The binder covers a largely helical surface of a cation-binding protein from Flavobacteriaceae, where charged side chains lie among nonpolar ones and short loops border the helices. It is a minibinder of 63 residues, with two helices facing this surface.

Target sequence: MNKFEPMNTNDTDKADYERHLEQVTELLGKEYNEALQLCRIIREGIRLNIPLQRIKNYTDWYYNSRLALHLKKESEYIFPILGDDHELIKKALTKQRRLKRLFEENDQIEKSLNRIEEKLERLIRINEKSILNEVKKCATLEQLKQIEKVYHKNRITEEWNDVFWHN

Starting binder sequence: MTKELHDAIMDALRNMHLPLYHRRKYLKERGQSTDETERLMRELVKAIRAAHRAYRESQAAQQ

This is the structural model for those sequences.
Amino acid sequence: MNKFEPMNTNDTDKADYERHLEQVTELLGKEYNEALQLCRIIREGIRLNIPLQRIKNYTDWYYNSRLALHLKKESEYIFPILGDDHELIKKALTKQRRLKRLFEENDQIEKSLNRIEEKLERLIRINEKSILNEVKKCATLEQLKQIEKVYHKNRITEEWNDVFWHN
Amino acid sequence: MTKELHDAIMDALRNMHLPLYHRRKYLKERGQSTDETERLMRELVKAIRAAHRAYRESQAAQQ
């Protein structure tokens, strides 16, 4: 019986790398799904004729308590992997700034909610399909571990009480 | 350059970084200098970005 396999130690290191990459993919996917949930909640609130200010209050709460932090984590820990001169990063940062302005608008609430829902969904789909794939090609183990550390801090210290989209 | 060759190059560069990550940890635990190891790690990160950028630019030029 062979006690020795003619494989180098890099195969074990590669398997460990792939485990961390899958963990990061799952963590980012969870963030993406939560942001898409906001889009669904806005649509459902409008469909149910919920007073627009209640929808706006939830949308503002979600931005300030969840989404703004997610966007900050992306710019600090994800985007630098590709570098500031990467076309996808430039586009994502521009879209983030436009989205921030939409959350800050207080005129014509229904219009801003519909634009938020549309623009946020588009941004998340770009991150899912394009930026994540580029990160998978470029990230080092050190970068993956840093992402895991930052995204594992998911303690929710705030709650939302007006669940108008449930019946 | 083919996608398969590019993927192999990127994999090779990331796999050069892996042992340096562990080497740095080893040196830190023994109070030894990490300067050269950290320099090589930074150069590999630059190489990863440059190789991927060159591939993307070559694909855009072929369109």

All structures and effects described here come from computation, and none was measured in the laboratory. Mutated positions always belong to the binder, and each mutant is made from the best design so far and compared with it.

Changing H to Q at position 17 and V to A at position 45 is predicted to be severely damaging. In the first helix, H17 rests against the target's T140, while V45 in the second helix grazes T140 and Q143. The mutant has no reliable modelled placement, so its contacts are unknown. Losing a ring and shortening a nearby side chain may leave this loop poorly covered.

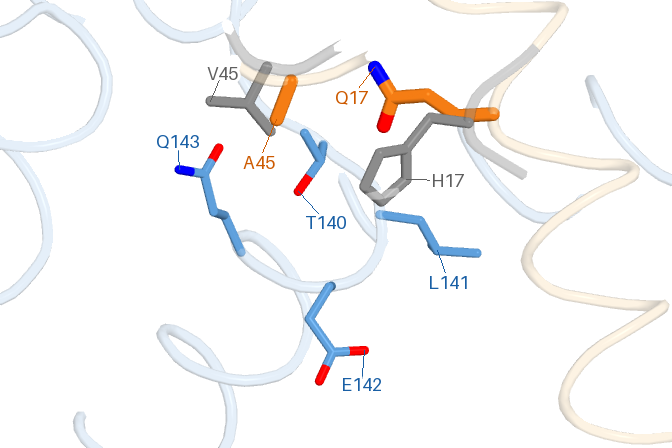
H to Q at 17 and V to A at 45 near target T140 and Q143, with old side chains gray, new ones orange and target residues blue. The close-ups each come from a single predicted structure, whose polar contacts are dashed; the description keeps to bonds found in a majority of the models.

The mutant with Y to H at position 21 and R to I at position 53 is also predicted to be severely damaging. Y21 lies against the target's L141 and E142, and R53 forms a salt bridge with its D85. Histidine offers a smaller, more polar ring and isoleucine has no charge, so both helices could lose support. The model no longer settles on a binding position.

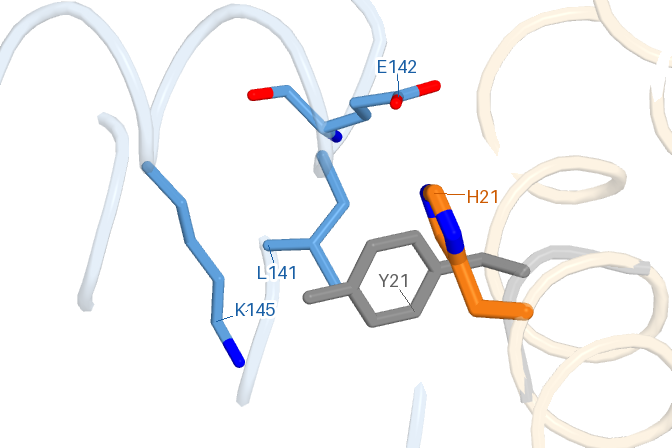
Y to H at 21, laid onto the earlier pose, with target L141, E142 and K145.

Combining D to E at position 11 with R to I at position 53 is predicted to be damaging. Neither acid at 11 makes steady contact. I53 gives up the salt bridge and only brushes the target's L82 and D85. Elsewhere, the target's K137 gains a salt bridge with binder D7 but also comes near the like charge of binder K3. Since I53 can still yield a placed complex, H21 probably contributes to the previous mutant's larger setback.

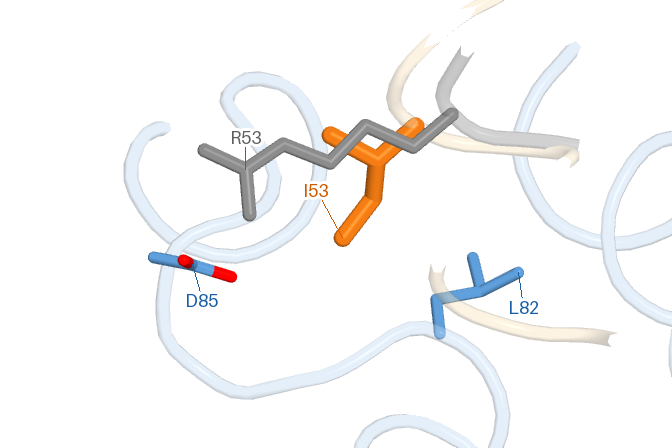
R to I at 53 beside target L82 and D85.

A damaging effect is predicted for L to M at position 18 together with R to E at position 56. Methionine keeps the leucine's packing against the target's D13, Y17 and L141. E56 still hydrogen bonds to target H86, but loses the arginine's packing there and its salt bridge with E87, and brings a negative charge near E134. Binder R14 also stops packing on target K137. An acid in acidic surroundings is the likelier culprit, though the mutations are not separated.

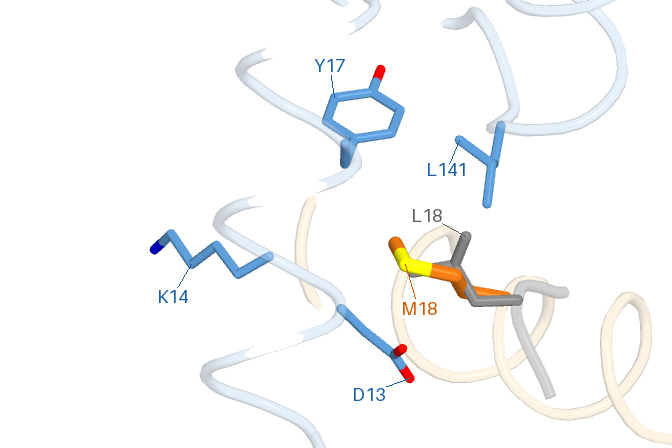
L to M at 18 among target D13, K14, Y17 and L141.

R to I at position 14, paired with R to Q at position 56, is predicted to be highly damaging. Binder R14 hydrogen bonds to the target's Y17 and to the backbone of K137, against which it also packs. An isoleucine side chain cannot make such bonds, and Q56 lacks the charge to pair with target E87. Either loss might explain why no dependable complex emerges.

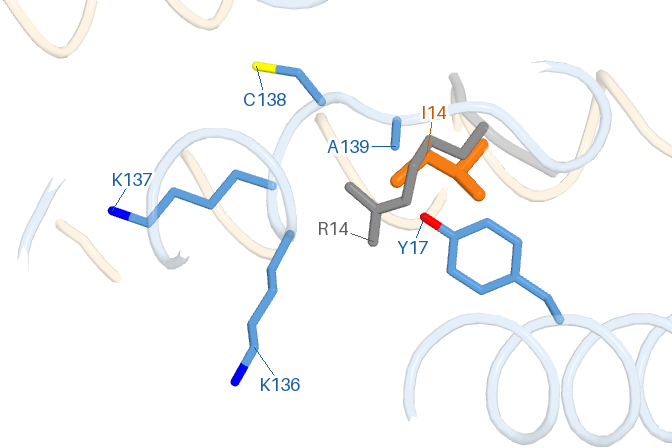
R to I at 14, superimposed on the earlier pose, near target Y17 and K137.

With H to N at position 17 and I to Y at position 48, the mutant is predicted to be severely damaging. Its placement is unresolved. The original residues lie on the target's T140 and C138, respectively. Asparagine offers less packing surface than histidine, while tyrosine may be too bulky for the space over the cysteine.

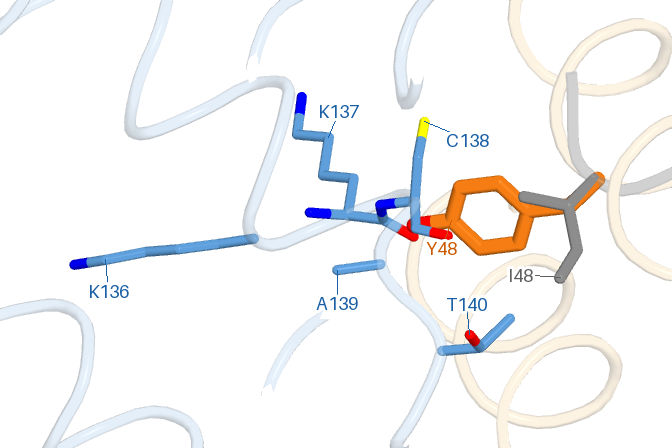
I to Y at 48, laid onto the earlier pose, near target K137, C138 and T140.

Replacing H with A at position 6 and N with E at position 15 is predicted to be damaging. Position 6 has no steady target contact before or after. N15 packs against the target's K14, whereas E15 only skims K14 and T9, so opposite charges do not produce a salt bridge here. Binder M10 also loses its contact with target C138, and binder K3 approaches the like-charged K137. Looser packing may account for the decline.

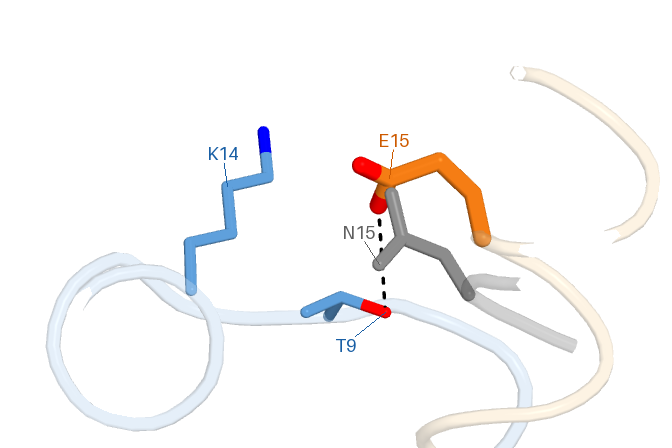
N to E at 15 beside target T9 and K14.

Two tyrosine mutations, N to Y at position 15 and I to Y at position 48, are together predicted to be highly damaging. Large rings replace the compact side chains that meet the target's K14 and C138, and the binder's position becomes uncertain. This second poor result with Y48 is consistent with crowding, although it comes with another mutation both times.

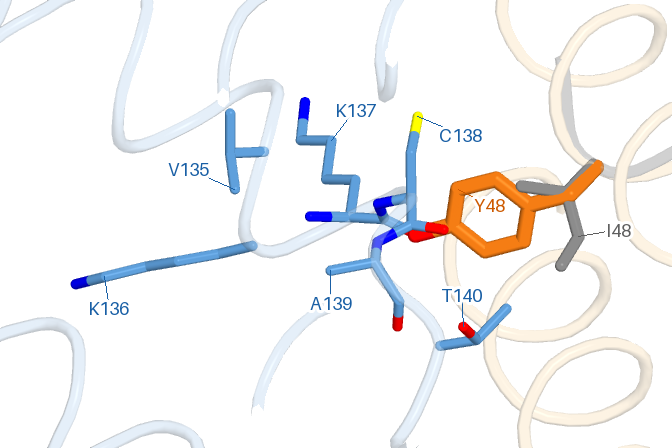
I to Y at 48, superimposed on the earlier pose, along target V135 through T140.

Y to W at position 21 with I to S at position 48 is predicted to be severely damaging. No trustworthy pose shows the new contacts. Tryptophan may not fit where tyrosine meets the target's L141 and E142, and a small polar serine would take away most of the nonpolar cover that I48 gives C138.

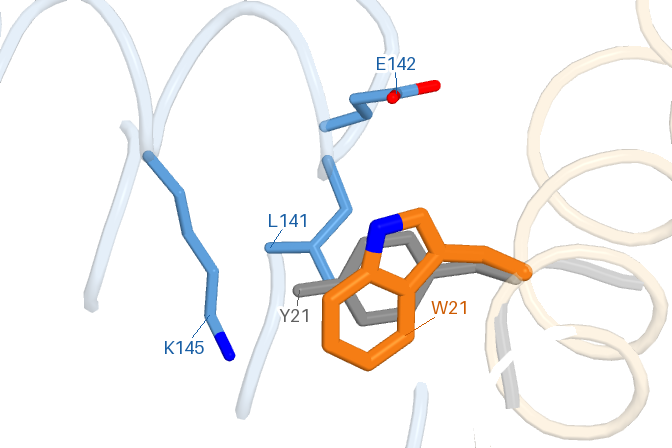
Y to W at 21, laid onto the earlier pose, beside target L141, E142 and K145.

A strongly damaging effect is predicted when N to A at position 15 accompanies M to Y at position 41. Alanine has little with which to reach the target's K14. M41, in the second helix, only grazes target E142, and a rigid ring there could be harder to accommodate. With no credible complex modelled, the cause remains open.

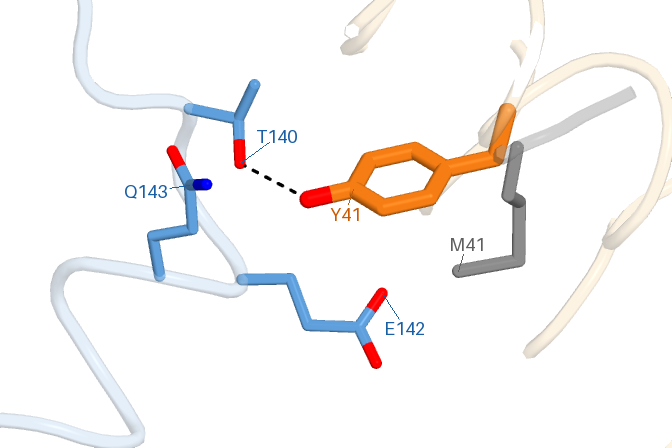
M to Y at 41 near target T140, E142 and Q143.

The pair R to W at position 24 and R to N at position 56 is predicted to be severely damaging. These arginines, one on each helix, form salt bridges with the target's E142 and E87, respectively. Both replacements are neutral, and the short asparagine may also pack poorly on target H86. The binder cannot be reliably positioned.

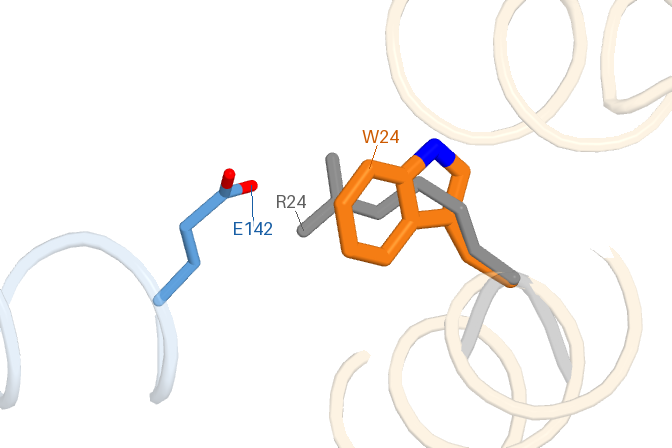
R to W at 24, superimposed on the earlier pose, with target E142.

Changing N to Q at position 15 and R to E at position 49 is predicted to be highly damaging. The first mutation lengthens the amide that meets the target's K14. The second reverses the charge of a side chain that lightly touches target P80 through G83. The mutant has no convincing pose, and these modest original contacts do not explain so large an effect.

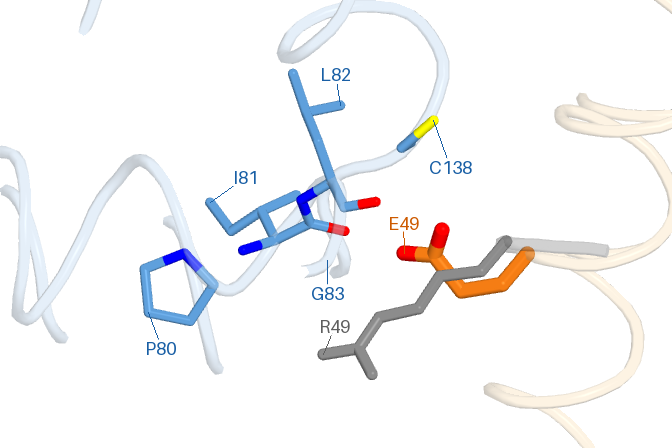
R to E at 49, laid onto the earlier pose, near target P80 through G83 and C138.

R to M at position 14 alongside H to Y at position 17 is predicted to be severely damaging, with the complex left undefined. Methionine retains much of the arginine's length but cannot donate its hydrogen bonds, including the one to the target's K137 backbone. Binder position 17 keeps a ring, though a larger one that may sit badly on target T140.

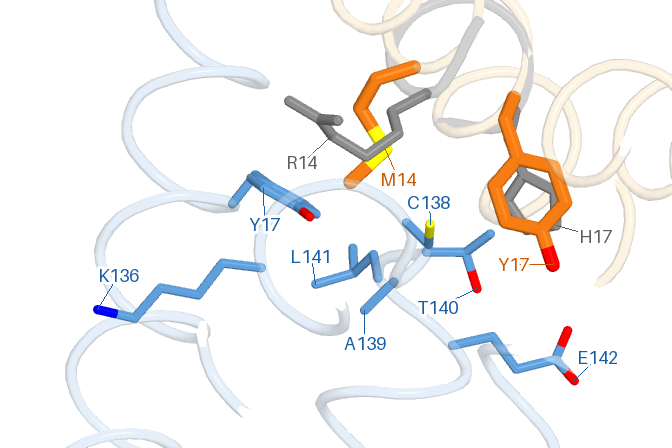
R to M at 14 and H to Y at 17, superimposed on the earlier pose, near target Y17, C138 and T140.

For N to S at position 15 plus H to L at position 52, the effect is predicted to be strongly damaging. H52 packs on the target's E134 and C138 and hydrogen bonds to E134. Leucine would place a nonpolar group by that carboxylate, while serine shortens the reach toward target K14. The lost hydrogen bond is a plausible cause, but no firm pose is available to check it.

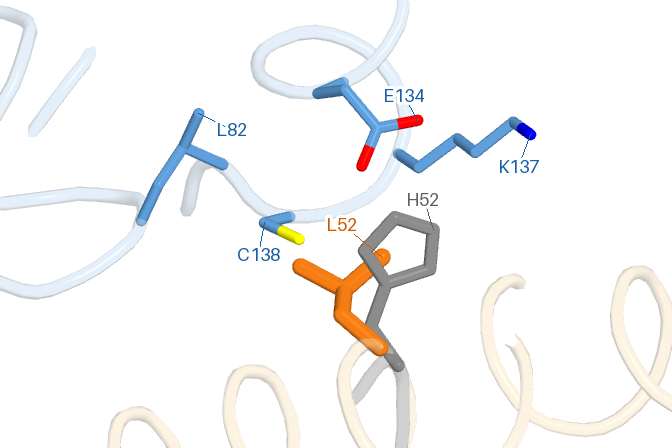
H to L at 52, laid onto the earlier pose, among target L82, E134, K137 and C138.

The mutant carrying I to L at position 48 and R to K at position 56 is predicted to be severely damaging. Leucine preserves the nonpolar character facing the target's C138, and lysine preserves the charge facing H86 and E87, yet the model finds no secure placement. Shape may matter, since leucine branches differently and lysine lacks arginine's flat end group.

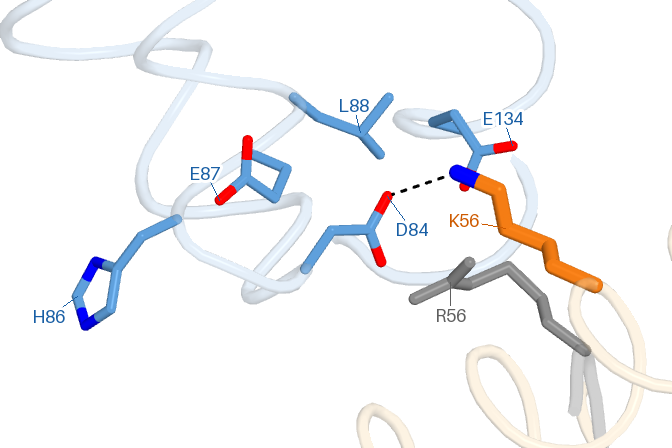
R to K at 56 near target H86, E87, L88 and E134.

R to Y at position 24 combined with R to I at position 49 is predicted to be highly damaging. Tyrosine cannot replace the salt bridge to the target's E142, and isoleucine has less reach toward P80 through G83. The resulting pose is unreliable. Both mutations also remove positive charge, which may be unhelpful on a surface with several acids.

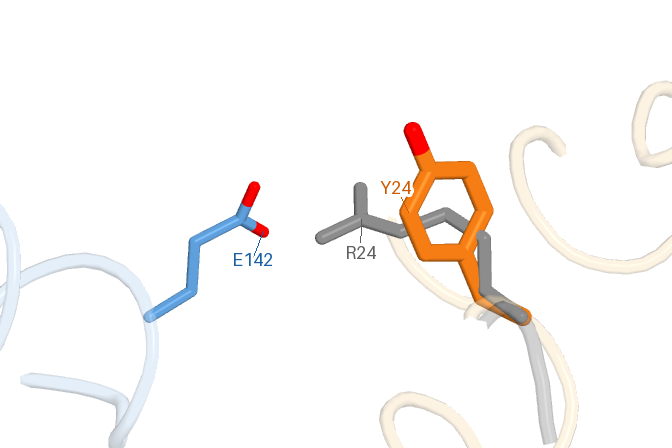
R to Y at 24, superimposed on the earlier pose, beside target E142.

Changing H to F at position 22 and R to F at position 56 is predicted to be advantageous. Where H22 only brushes the target's D13, F22 packs against D13 and L141. F56 gives up the hydrogen bond to H86 and the salt bridge with E87, but lies against target H86, L88 and E134. Binder R49 and R53 gain packing on target I81 and D85, respectively, while binder R14 loses its hydrogen bond to target Y17.

Each new ring reaches a leucine, suggesting that added nonpolar contact outweighs the lost polar bonds, though neither mutation can be credited alone. Both are carried forward in the new best design so far.

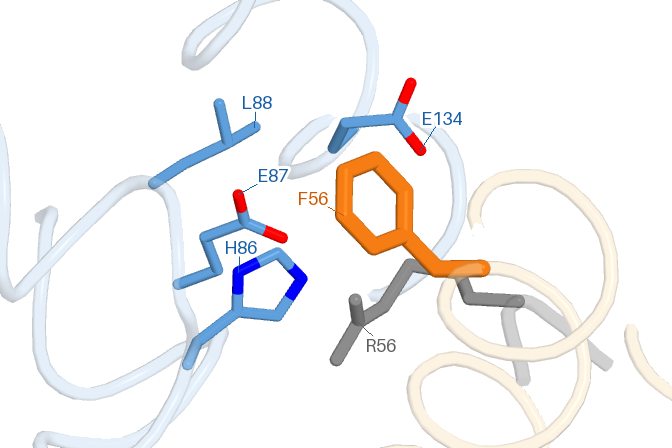
R to F at 56 among target H86, E87, L88 and E134.

On this background, R to L at position 14 with F to Y at position 56 is predicted to be severely damaging. Leucine removes the arginine's remaining hydrogen bond, to the target's K137 backbone, and tyrosine adds a hydroxyl to the ring lying by H86, L88 and E134. No dependable pose remains. Every nonpolar replacement of R14 accompanies a large setback, which hints that the backbone bond matters, but the hydroxyl could also be responsible.

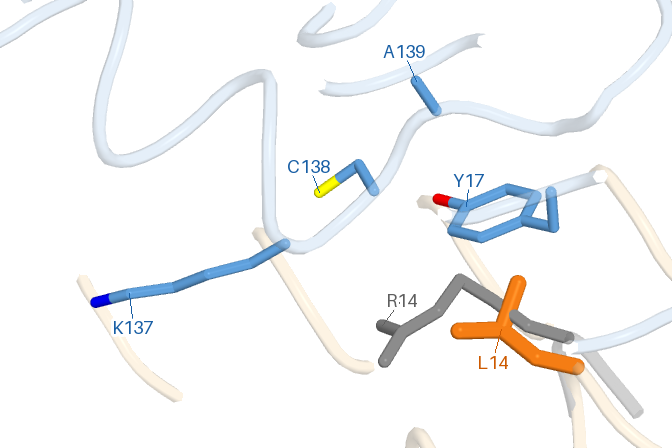
R to L at 14, laid onto the earlier pose, near target Y17, K137 and C138.

P to R at position 19 together with H to N at position 52 is predicted to be advantageous. P19 makes no steady contact, whereas R19 reaches the target's loop at N8 and T9. Removing a proline may also steady the first helix. N52 packs less on target E134 but keeps the hydrogen bond to it and the contact with C138, and binder R53 gains packing on target H86. Unlike leucine, asparagine can donate that bond, which may explain why it fits. The two contributions cannot be separated, and both mutations are kept.

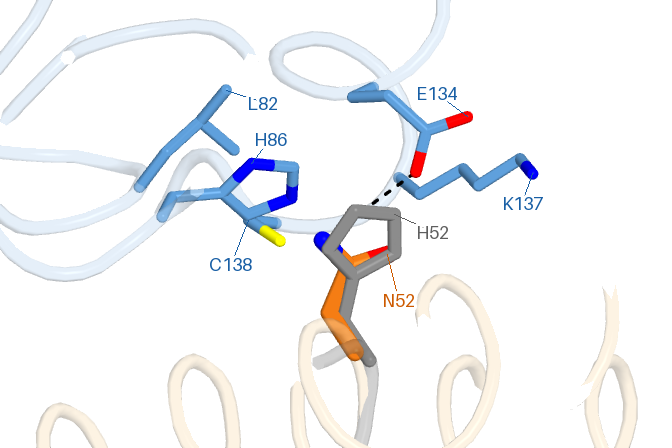
H to N at 52 among target L82, H86, E134, K137 and C138.

This mutant is the best design overall. With R19, F22, N52 and F56, it is predicted to be far better than the start, and its interface is modelled with confidence.

Final binder sequence: MTKELHDAIMDALRNMHLRLYFRRKYLKERGQSTDETERLMRELVKAIRAANRAYFESQAAQQ

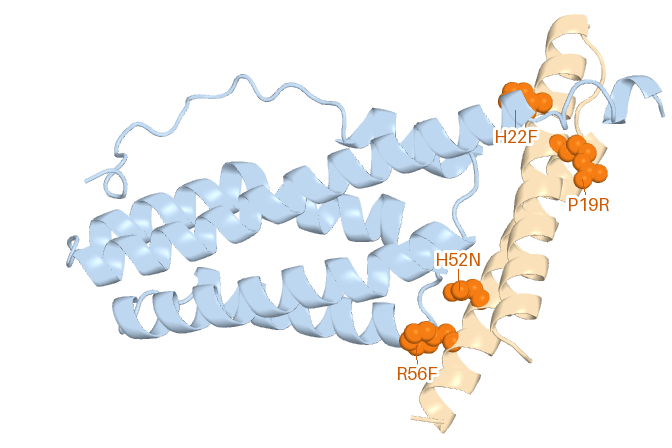
The whole final complex, with the target pale blue, the binder pale orange and side chains that differ from the start as orange spheres.

The predictions favor a binder that covers the target's nonpolar patches while keeping selected polar bonds, with the caution that all mutations were assessed in pairs. On the first helix, L18, Y21 and F22 gather around target L141, M10 meets K137 and C138, and H17 rests on T140. Long, positively charged side chains suit the surroundings: R14 bonds to the K137 backbone, R24 pairs with E142, and R19 reaches N8 and T9. In the final model, binder Y21 also hydrogen bonds to target K145, and R23 packs on F4.

On the second helix, the predictions favor isoleucine at 48 over target C138, a compact hydrogen-bond donor at 52 for E134, arginines at 49 and 53 against I81 through H86, and phenylalanine at 56 against H86, L88 and E134. They argue against nonpolar replacements at 14, 52 or 53, loss of the charge at 24, acids at 49 or 56, and changes to N15, H17, Y21 or I48. Even similar side chains, such as leucine at 48 or tyrosine at 56, appear only in mutants predicted to fare much worse.